Client: My target is an SMI1-KNR4 cell-wall protein from Pseudomonadota, possibly just one domain, and my design is a 70-residue minibinder.

Target: MNAKEFKERILEILEPIDSSLFQAIRAQAASDSDIAAVEASTGIQLPDYIRGFVNSEGNCNGLATFAREEVWPAPKEFEIGPAWTFYRGVTLLGVPVSDLPDWASIPCAYEQLVDFGVSDILPLIKVWGDGGRLWGVNASGSTVLVLDGEVTVLDVAISDVYAEQITELAQRQKNMAERLAN

Starting design: SNDPRVKFLKKGLESAKKLIKENPEQFKSEEGKAIKEAVEELLKKGDYTLKAEYVLVLVMPQLFKDKNKF

The two are predicted to dock like this:
């Protein structure tokens, strides 16, 4: 899958998302030097489809989708329910640029993997509020899930993980709305 | 502790405090002020839990509030 096909797939996955309930945001496009810095700091070369996604061609650097504050209740000292109330967004991790928060960046997520003793995995997808789950690709280009240092190889493309997590995000908002109505 | 999740959240909150200081216009609303106070309170208490992750998620749309959204 080339960068154009990858971007088209990602936007196709986002198209049915209800913009009255969710918002998508992105950072500025990454330059070649921004990408080179990530490759130097991680020792991992970005796949061509990621490079083209985050640069001025794809213009999707750090694409994050999450529930709007107006439709997602704020937690009150764990009064409204446990971990599921914190599952609020899906991020395609970005290359550092001036308006990308560090905690949404590839090198910050990579640093966390290294702290768990995991190396040579490029982190690409983070779900917020689901306790340290990261998805990425290994050296052979296979999709992996990393949970607290445990690596599981998945028999799907990274774009299929994104589709699944966007679907899960929408389903969790629907489930929460039903719980609050009752 | 040396928990990698705690290290990540602490670094994230420190970065969020810097970003808020560097982008004051994006955090002048009542919501933005509340988020700034939450970041500062969590750092003061050393509270690096799911609450910290939640606050980091809230910083993101405030930072982009006056910029083009996707």
């Amino acid at each position: 899958m080339n960068a154009k096909e990858f971007k088209e797939r990602i936007l196709e996955i986002l198209e049915p998302i209800d913009s009255s309930l969710f918002q998508a945001i992105r950072a500025q496009a990454a330059s070649d030097s921004d990408i080179a810095a990530v490759e130097a700091s991680t020792g991992i070369q970005l796949p061509d489809y990621i490079r083209g996604f985050v640069n001025s061609e794809g213009n999707c650097n750090g694409l994050a989708t999450f529930a709007r504050e107006e439709v997602w209740p704020a937690p009150k000292e764990f009064e409204i329910g446990p971990a599921w109330t914190f599952y609020r967004g899906v991020t395609l991790l970005g290359v550092p640029v001036s308006d990308l928060p560090d905690w949404a960046s590839i090198p910050c997520a990579y640093e966390q993997l290294v702290d768990f003793g995991v190396s040579d995995i490029l982190p690409l997808i983070k779900v917020w509020g689901d306790g340290g789950r990261l998805w990425g690709v290994n050296a052979s280009g296979s999709t992996v899930l990393v949970l607290d240092g445990e690596v599981t190889v998945l028999d799907v493309a990274i774009s299929d993980v994104y589709a699944e997590q966007i679907t899960e995000l929408a389903q969790r908002q629907k489930n929460m709305a039903e719980r609050l109505a009752n | 502790s040396n928990d990698p999740r705690v290290k990540f959240l602490k670094k994230g909150l420190e970065s969020a405090k810097k970003l808020i200081k560097e982008n004051p216009e994006q955090f002048k609303s009542e919501e933005g002020k509340a988020i700034k106070e939450a970041v500062e309170e969590l750092l003061k208490k050393g509270d690096y839990t799911l609450k910290a992750e939640y606050v980091l998620v809230l910083v993101m749309p405030q930072l982009f509030k006056d910029k083009n959204k996707f």

How does it sit?

Consultant: All structures and binding effects here are computed predictions, with no laboratory measurement behind them. Residues are the binder's unless marked as the target's.

Helices 1 and 4 form most of the interface. Phe8, Ala16, Leu19, Leu56, Val59 and Met60 gather around target Trp103, while Ser15 hydrogen-bonds to target Asp102. Arg5, Lys11 and Glu53 form salt bridges with target Asp148, Glu111 and Lys126, respectively. At the tail, Phe70 rests against target Leu11 and Leu63. Each mutant is compared with the parent, the best design so far.

Client: What do p.Glu53Ile and p.Val57Ile do together in helix 4?

Consultant: The modelled interaction gets much weaker. Ile57 adds contact with target Phe86 and Arg88, but uncharged Ile53 cannot keep the salt bridge to target Lys126. That loss may be the cause, though the edits are not separated.

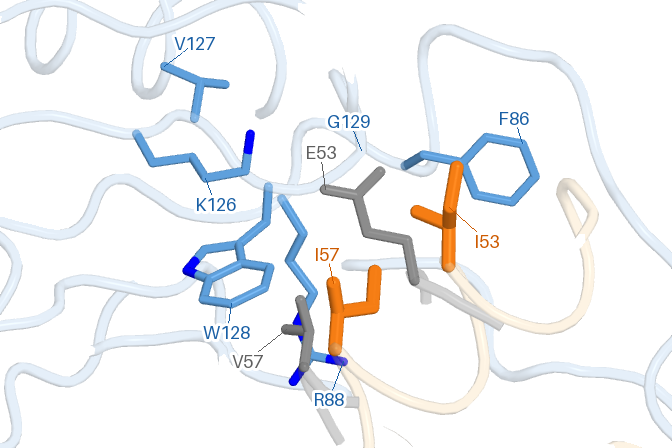
Edits p.Glu53Ile and p.Val57Ile near target Phe86, Lys126 and Trp128, with old side chains gray, new ones orange and target residues blue. In every panel, a dashed line is a polar contact in that particular model; a bond that most other predictions lack is treated as absent in the text.

Client: And p.Leu56Ala, in the same helix?

Consultant: This gives a much weaker modelled interaction. Ala56 still touches target Trp103 and keeps the backbone hydrogen bond to it, but a methyl group presumably covers that broad ring less well than leucine.

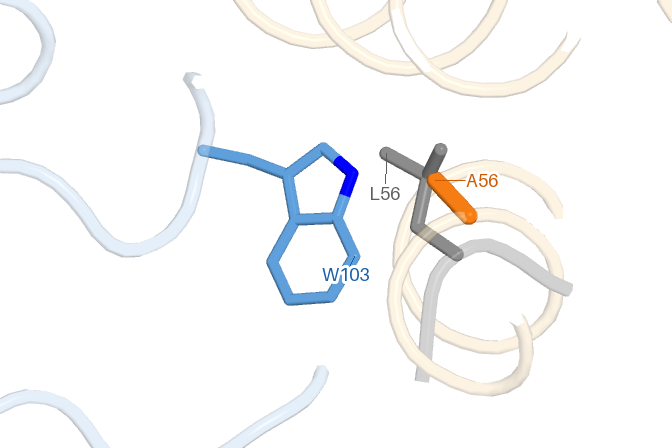
Edit p.Leu56Ala beside target Trp103.

Client: How about p.Glu53Lys with p.Phe70Met?

Consultant: The modelled interaction weakens sharply. Lys53 hydrogen-bonds to the backbone of target Gly129, but a positive side chain cannot pair with target Lys126. Met70 gains a backbone hydrogen bond with target Ala24 while losing target Leu11 and Cys60. Either edit could be responsible.

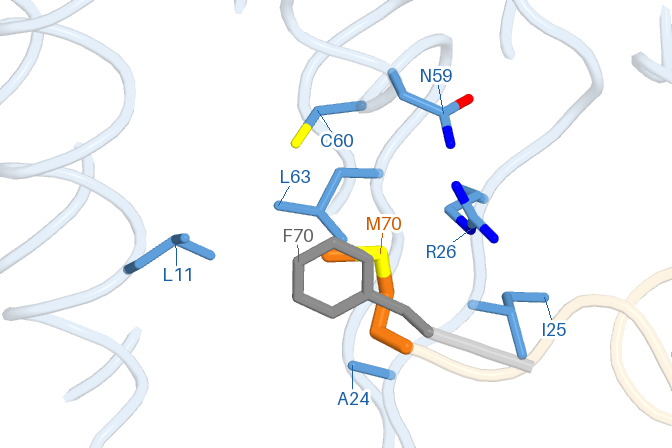
Edit p.Phe70Met among target Leu11, Ala24, Arg26 and Leu63.

Client: What about p.Ser15Asn with p.Met60Phe?

Consultant: The modelled interaction is far weaker, and no reliable binding arrangement emerges. In the parent, both positions border target Trp103, and Met60 also meets target Ile25 and Phe66. Without trustworthy new contacts, I cannot say which change is disruptive.

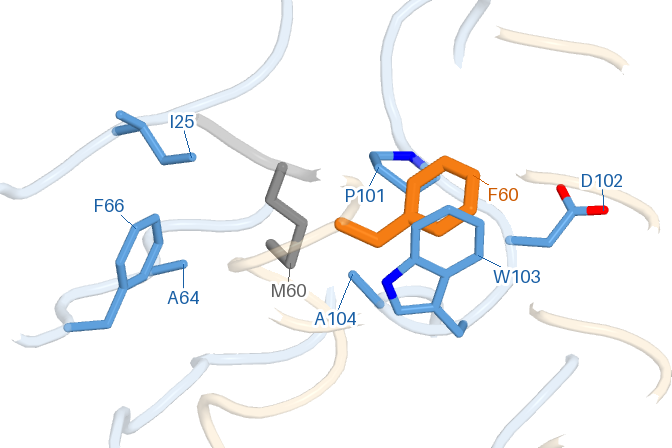
Edit p.Met60Phe, overlaid on the parent's pose, near target Ile25, Phe66 and Trp103.

Client: Suppose we combine p.Phe8Asn and p.Leu58Ile?

Consultant: The modelled interaction gets much weaker. Asn8 hydrogen-bonds to the backbone of target Cys108 but gives up the ring's packing against target Trp103 and Lys126. Ile58 reaches target Phe78. A small polar group plausibly fills the Phe8 site poorly, although both edits may contribute.

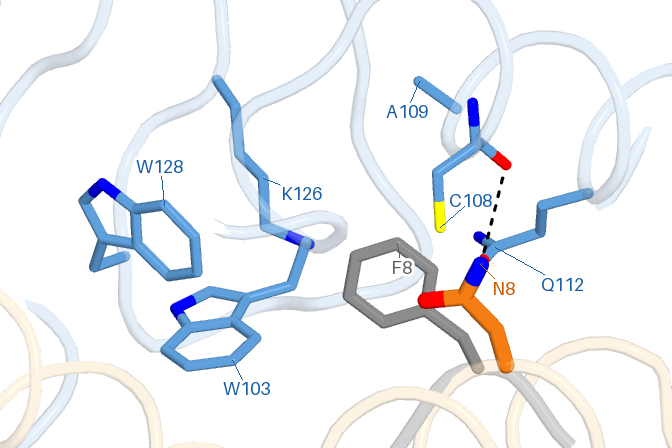
Edit p.Phe8Asn near target Trp103, Cys108 and Gln112.

Client: How does p.Ser15Val with p.Lys51His fare?

Consultant: Its modelled interaction is much weaker, with no dependable placement on the target. Valine lacks the hydroxyl that bonds to target Asp102, while Lys51 has no stable contact to lose. That points tentatively to position 15.

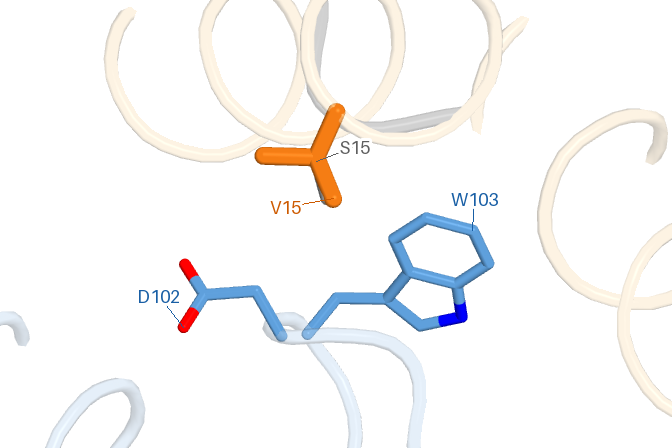
Edit p.Ser15Val beside target Asp102 and Trp103.

Client: And p.Arg5Leu with p.Lys51Gly?

Consultant: The modelled interaction gets weaker. Leu5 touches target Gly131, losing arginine's salt bridge to target Asp148 and its packing against target Phe116. Position 51 makes no lasting contact either way, though glycine could also loosen helix 4.

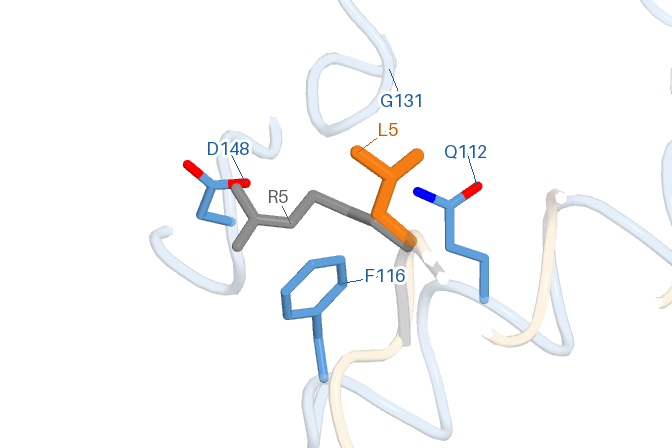
Edit p.Arg5Leu near target Phe116, Gly131 and Asp148.

Client: What happens with p.Lys7Arg and p.Met60Val?

Consultant: They leave the modelled interaction far weaker and the binder's position uncertain. Lys7 only grazes target Asp115 in the parent, and arginine keeps its charge. I suspect short, branched valine cannot fill Met60's hydrophobic pocket, but that is inference.

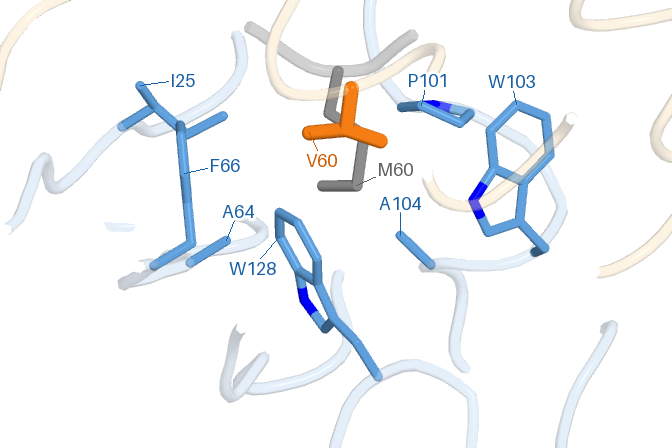
Edit p.Met60Val near target Ile25, Phe66 and Trp103.

Client: What about p.Pro61Arg with p.Gln62Asn, late in helix 4?

Consultant: The modelled interaction gets stronger, and this mutant becomes the parent. Arg61 keeps proline's contact with target Phe66, adding a salt bridge to target Glu69 and a hydrogen bond to the backbone of target Ala67, despite nearby positive target Arg88. Asn62 loses a faint contact with target Glu69. Arginine's reach and charge look helpful, but the gain belongs to the pair.

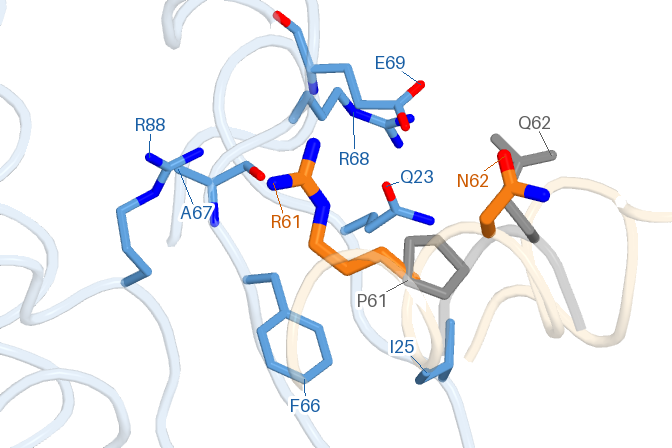
Edits p.Pro61Arg and p.Gln62Asn near target Phe66, Ala67, Glu69 and Arg88.

Client: And p.Glu53Ala with p.Leu58Tyr?

Consultant: A much weaker modelled interaction results. Tyr58 lies against target Ala74, Pro75 and Phe78, where leucine makes little contact. Ala53, however, loses both the salt bridge to target Lys126 and this parent's hydrogen bond to the backbone of target Gly129.

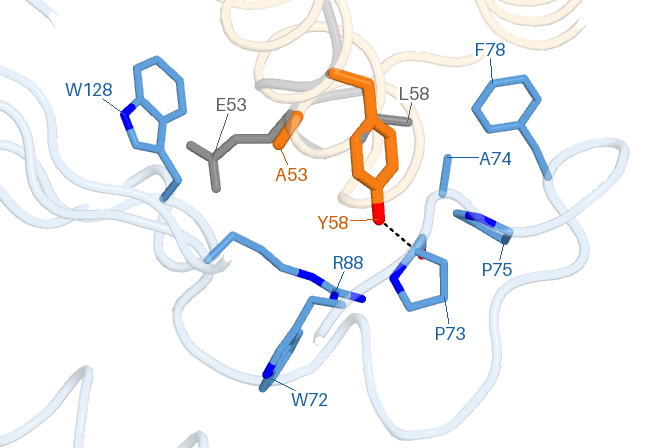
Edits p.Glu53Ala and p.Leu58Tyr near target Pro75, Phe78 and Trp128.

Client: What does p.Ala38Gly do in helix 3?

Consultant: The modelled interaction stays about the same, so the parent stands. Removing the methyl group nearly eliminates contact with target Phe78, suggesting that this contact contributes little.

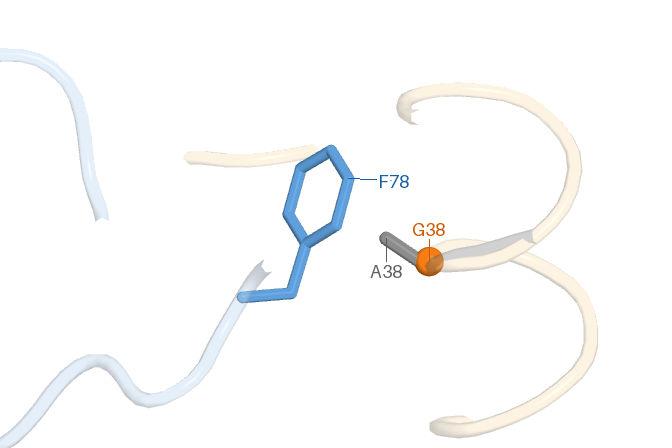
Edit p.Ala38Gly beside target Phe78.

Client: How about p.Ala38Leu with p.Phe64Ile?

Consultant: The modelled interaction is essentially unchanged, and neither edit is kept. Leu38 makes no consistent target contact. Ile64 retains target Ile25 and Asp99 and trades target Pro101 for Arg26, so a ring seems optional there.

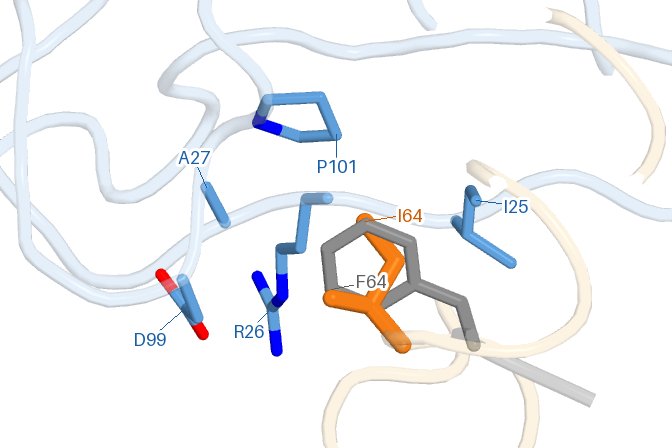
Edit p.Phe64Ile near target Ile25, Arg26, Asp99 and Pro101.

Client: And p.Glu53Ala alone?

Consultant: The modelled interaction gets much weaker. The salt bridge to target Lys126, hydrogen bond to target Gly129 and packing on target Trp128 all disappear. This edit suffices for a large loss, so its earlier pairing says little about Tyr58.

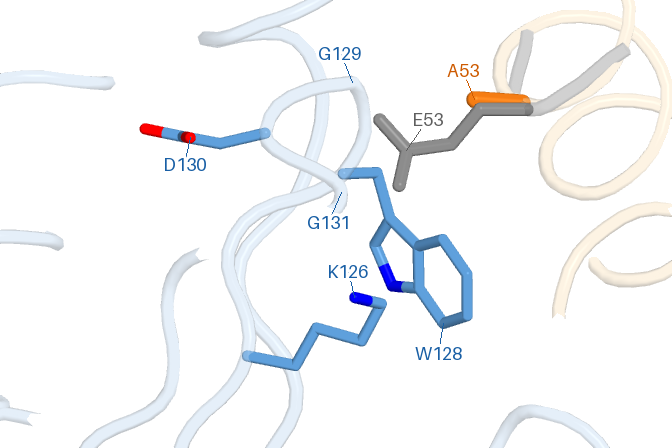
Edit p.Glu53Ala near target Lys126, Trp128 and Gly129.

Client: What comes of p.Met60Trp with p.Phe70Leu?

Consultant: Together they make the modelled interaction stronger, giving a new parent. Trp60 keeps methionine's contacts with target Phe66, Pro101 and Trp128 and adds target Ile25, Ala64, Thr91, Trp103 and Ala104. Leu70 loses target Leu11 and Cys60 but keeps the backbone hydrogen bond this position now makes with target Ala24. Fuller packing by tryptophan is plausible, though not isolated, and the earlier Phe60 mutant cautions against assuming any aromatic will do.

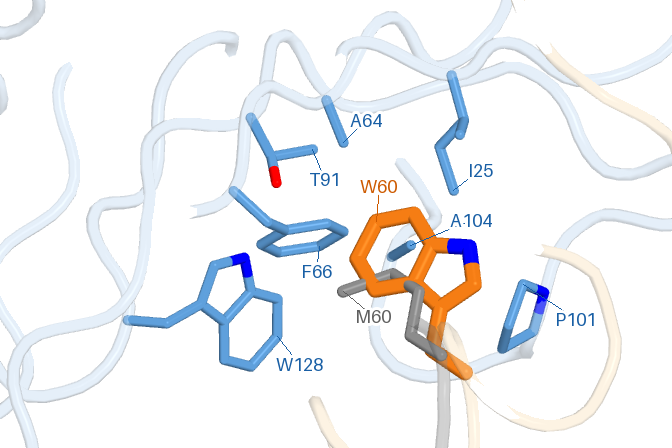
Edit p.Met60Trp among target Ile25, Phe66, Thr91, Pro101 and Trp128.

Client: What about p.Glu53Val?

Consultant: The modelled interaction gets weaker. Valine still packs against target Trp128 but cannot make glutamate's bonds to target Lys126 and Gly129. Arg61 also loses its salt bridge to target Glu69. Hydrophobic contact alone apparently cannot replace the carboxylate.

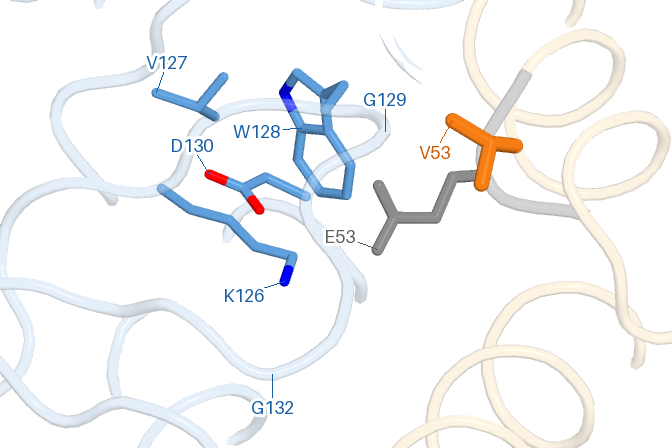
Edit p.Glu53Val near target Lys126, Trp128 and Gly129.

Client: And p.Pro4Leu with p.Glu53Arg?

Consultant: The modelled interaction becomes far weaker, with no credible bound arrangement. In the parent, Pro4 rests on target Asp115 and Phe116. Arg53 would put positive charge by target Lys126, a likely problem, though Leu4 may contribute.

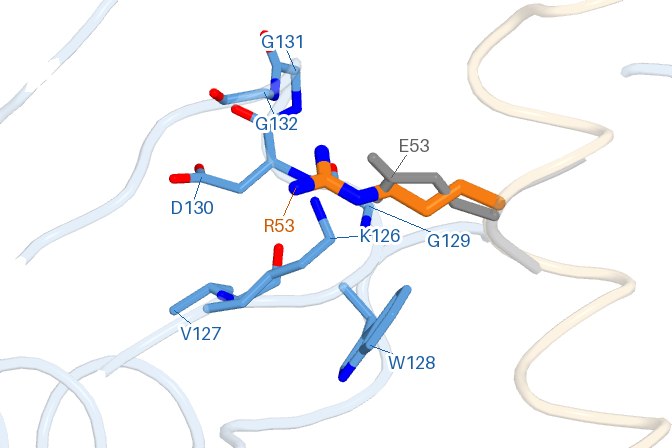
Edit p.Glu53Arg, overlaid on the parent's pose, near target Lys126 and Trp128.

Client: What does p.Lys65Glu do at the end of helix 4?

Consultant: It makes the modelled interaction stronger and is kept. Lys65's backbone hydrogen bond with target Gln23 gives way to packing against that residue, and Glu65 forms a salt bridge with target Arg68. Lys69 also comes to touch target Gln23. The reversed charge probably suits the neighboring arginine.

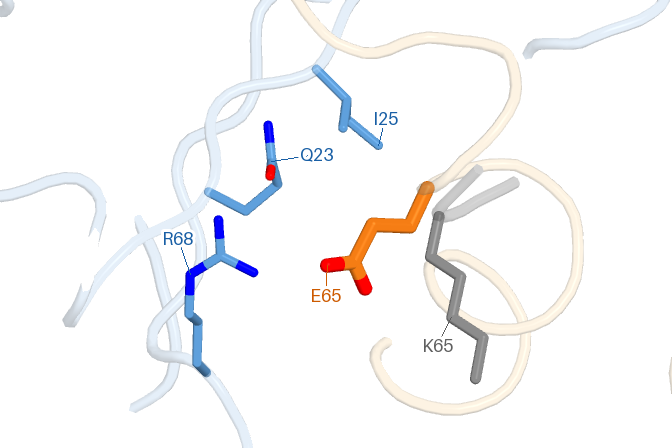
Edit p.Lys65Glu near target Gln23, Ile25 and Arg68.

Client: Which design comes out best overall?

Consultant: That mutant, carrying p.Met60Trp, p.Pro61Arg, p.Gln62Asn, p.Lys65Glu and p.Phe70Leu. Its modelled interaction is much stronger than the starting design's, and its interface is confidently predicted.

Final design: SNDPRVKFLKKGLESAKKLIKENPEQFKSEEGKAIKEAVEELLKKGDYTLKAEYVLVLVWRNLFEDKNKL

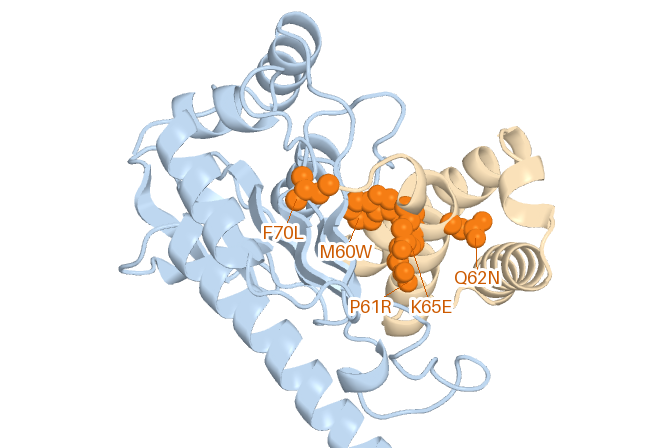
The whole final complex, with the target pale blue, the binder pale orange and side chains that differ from the start as orange spheres.

Client: So what does this target want from a binder?

Consultant: The predictions favor substantial hydrophobic side chains around target Trp103: Leu56 most clearly and, on evidence from paired edits, Phe8 and a pocket-filling Trp60.

Around that core, they favor complementary charges. Single edits support Glu53 opposite target Lys126 and Glu65 opposite target Arg68. Paired edits suggest Arg61 for target Glu69, Arg5 for target Asp148, and Ser15's small hydroxyl for target Asp102. Positions 38 and 64 appear more tolerant, and the final design accommodates leucine at 70.

They argue against shrinking Leu56 and, less certainly, Phe8 or residue 60. Above all, avoid nonpolar or positive side chains at 53: every mutant replacing that glutamate has a weaker modelled interaction, even when it gains contacts elsewhere.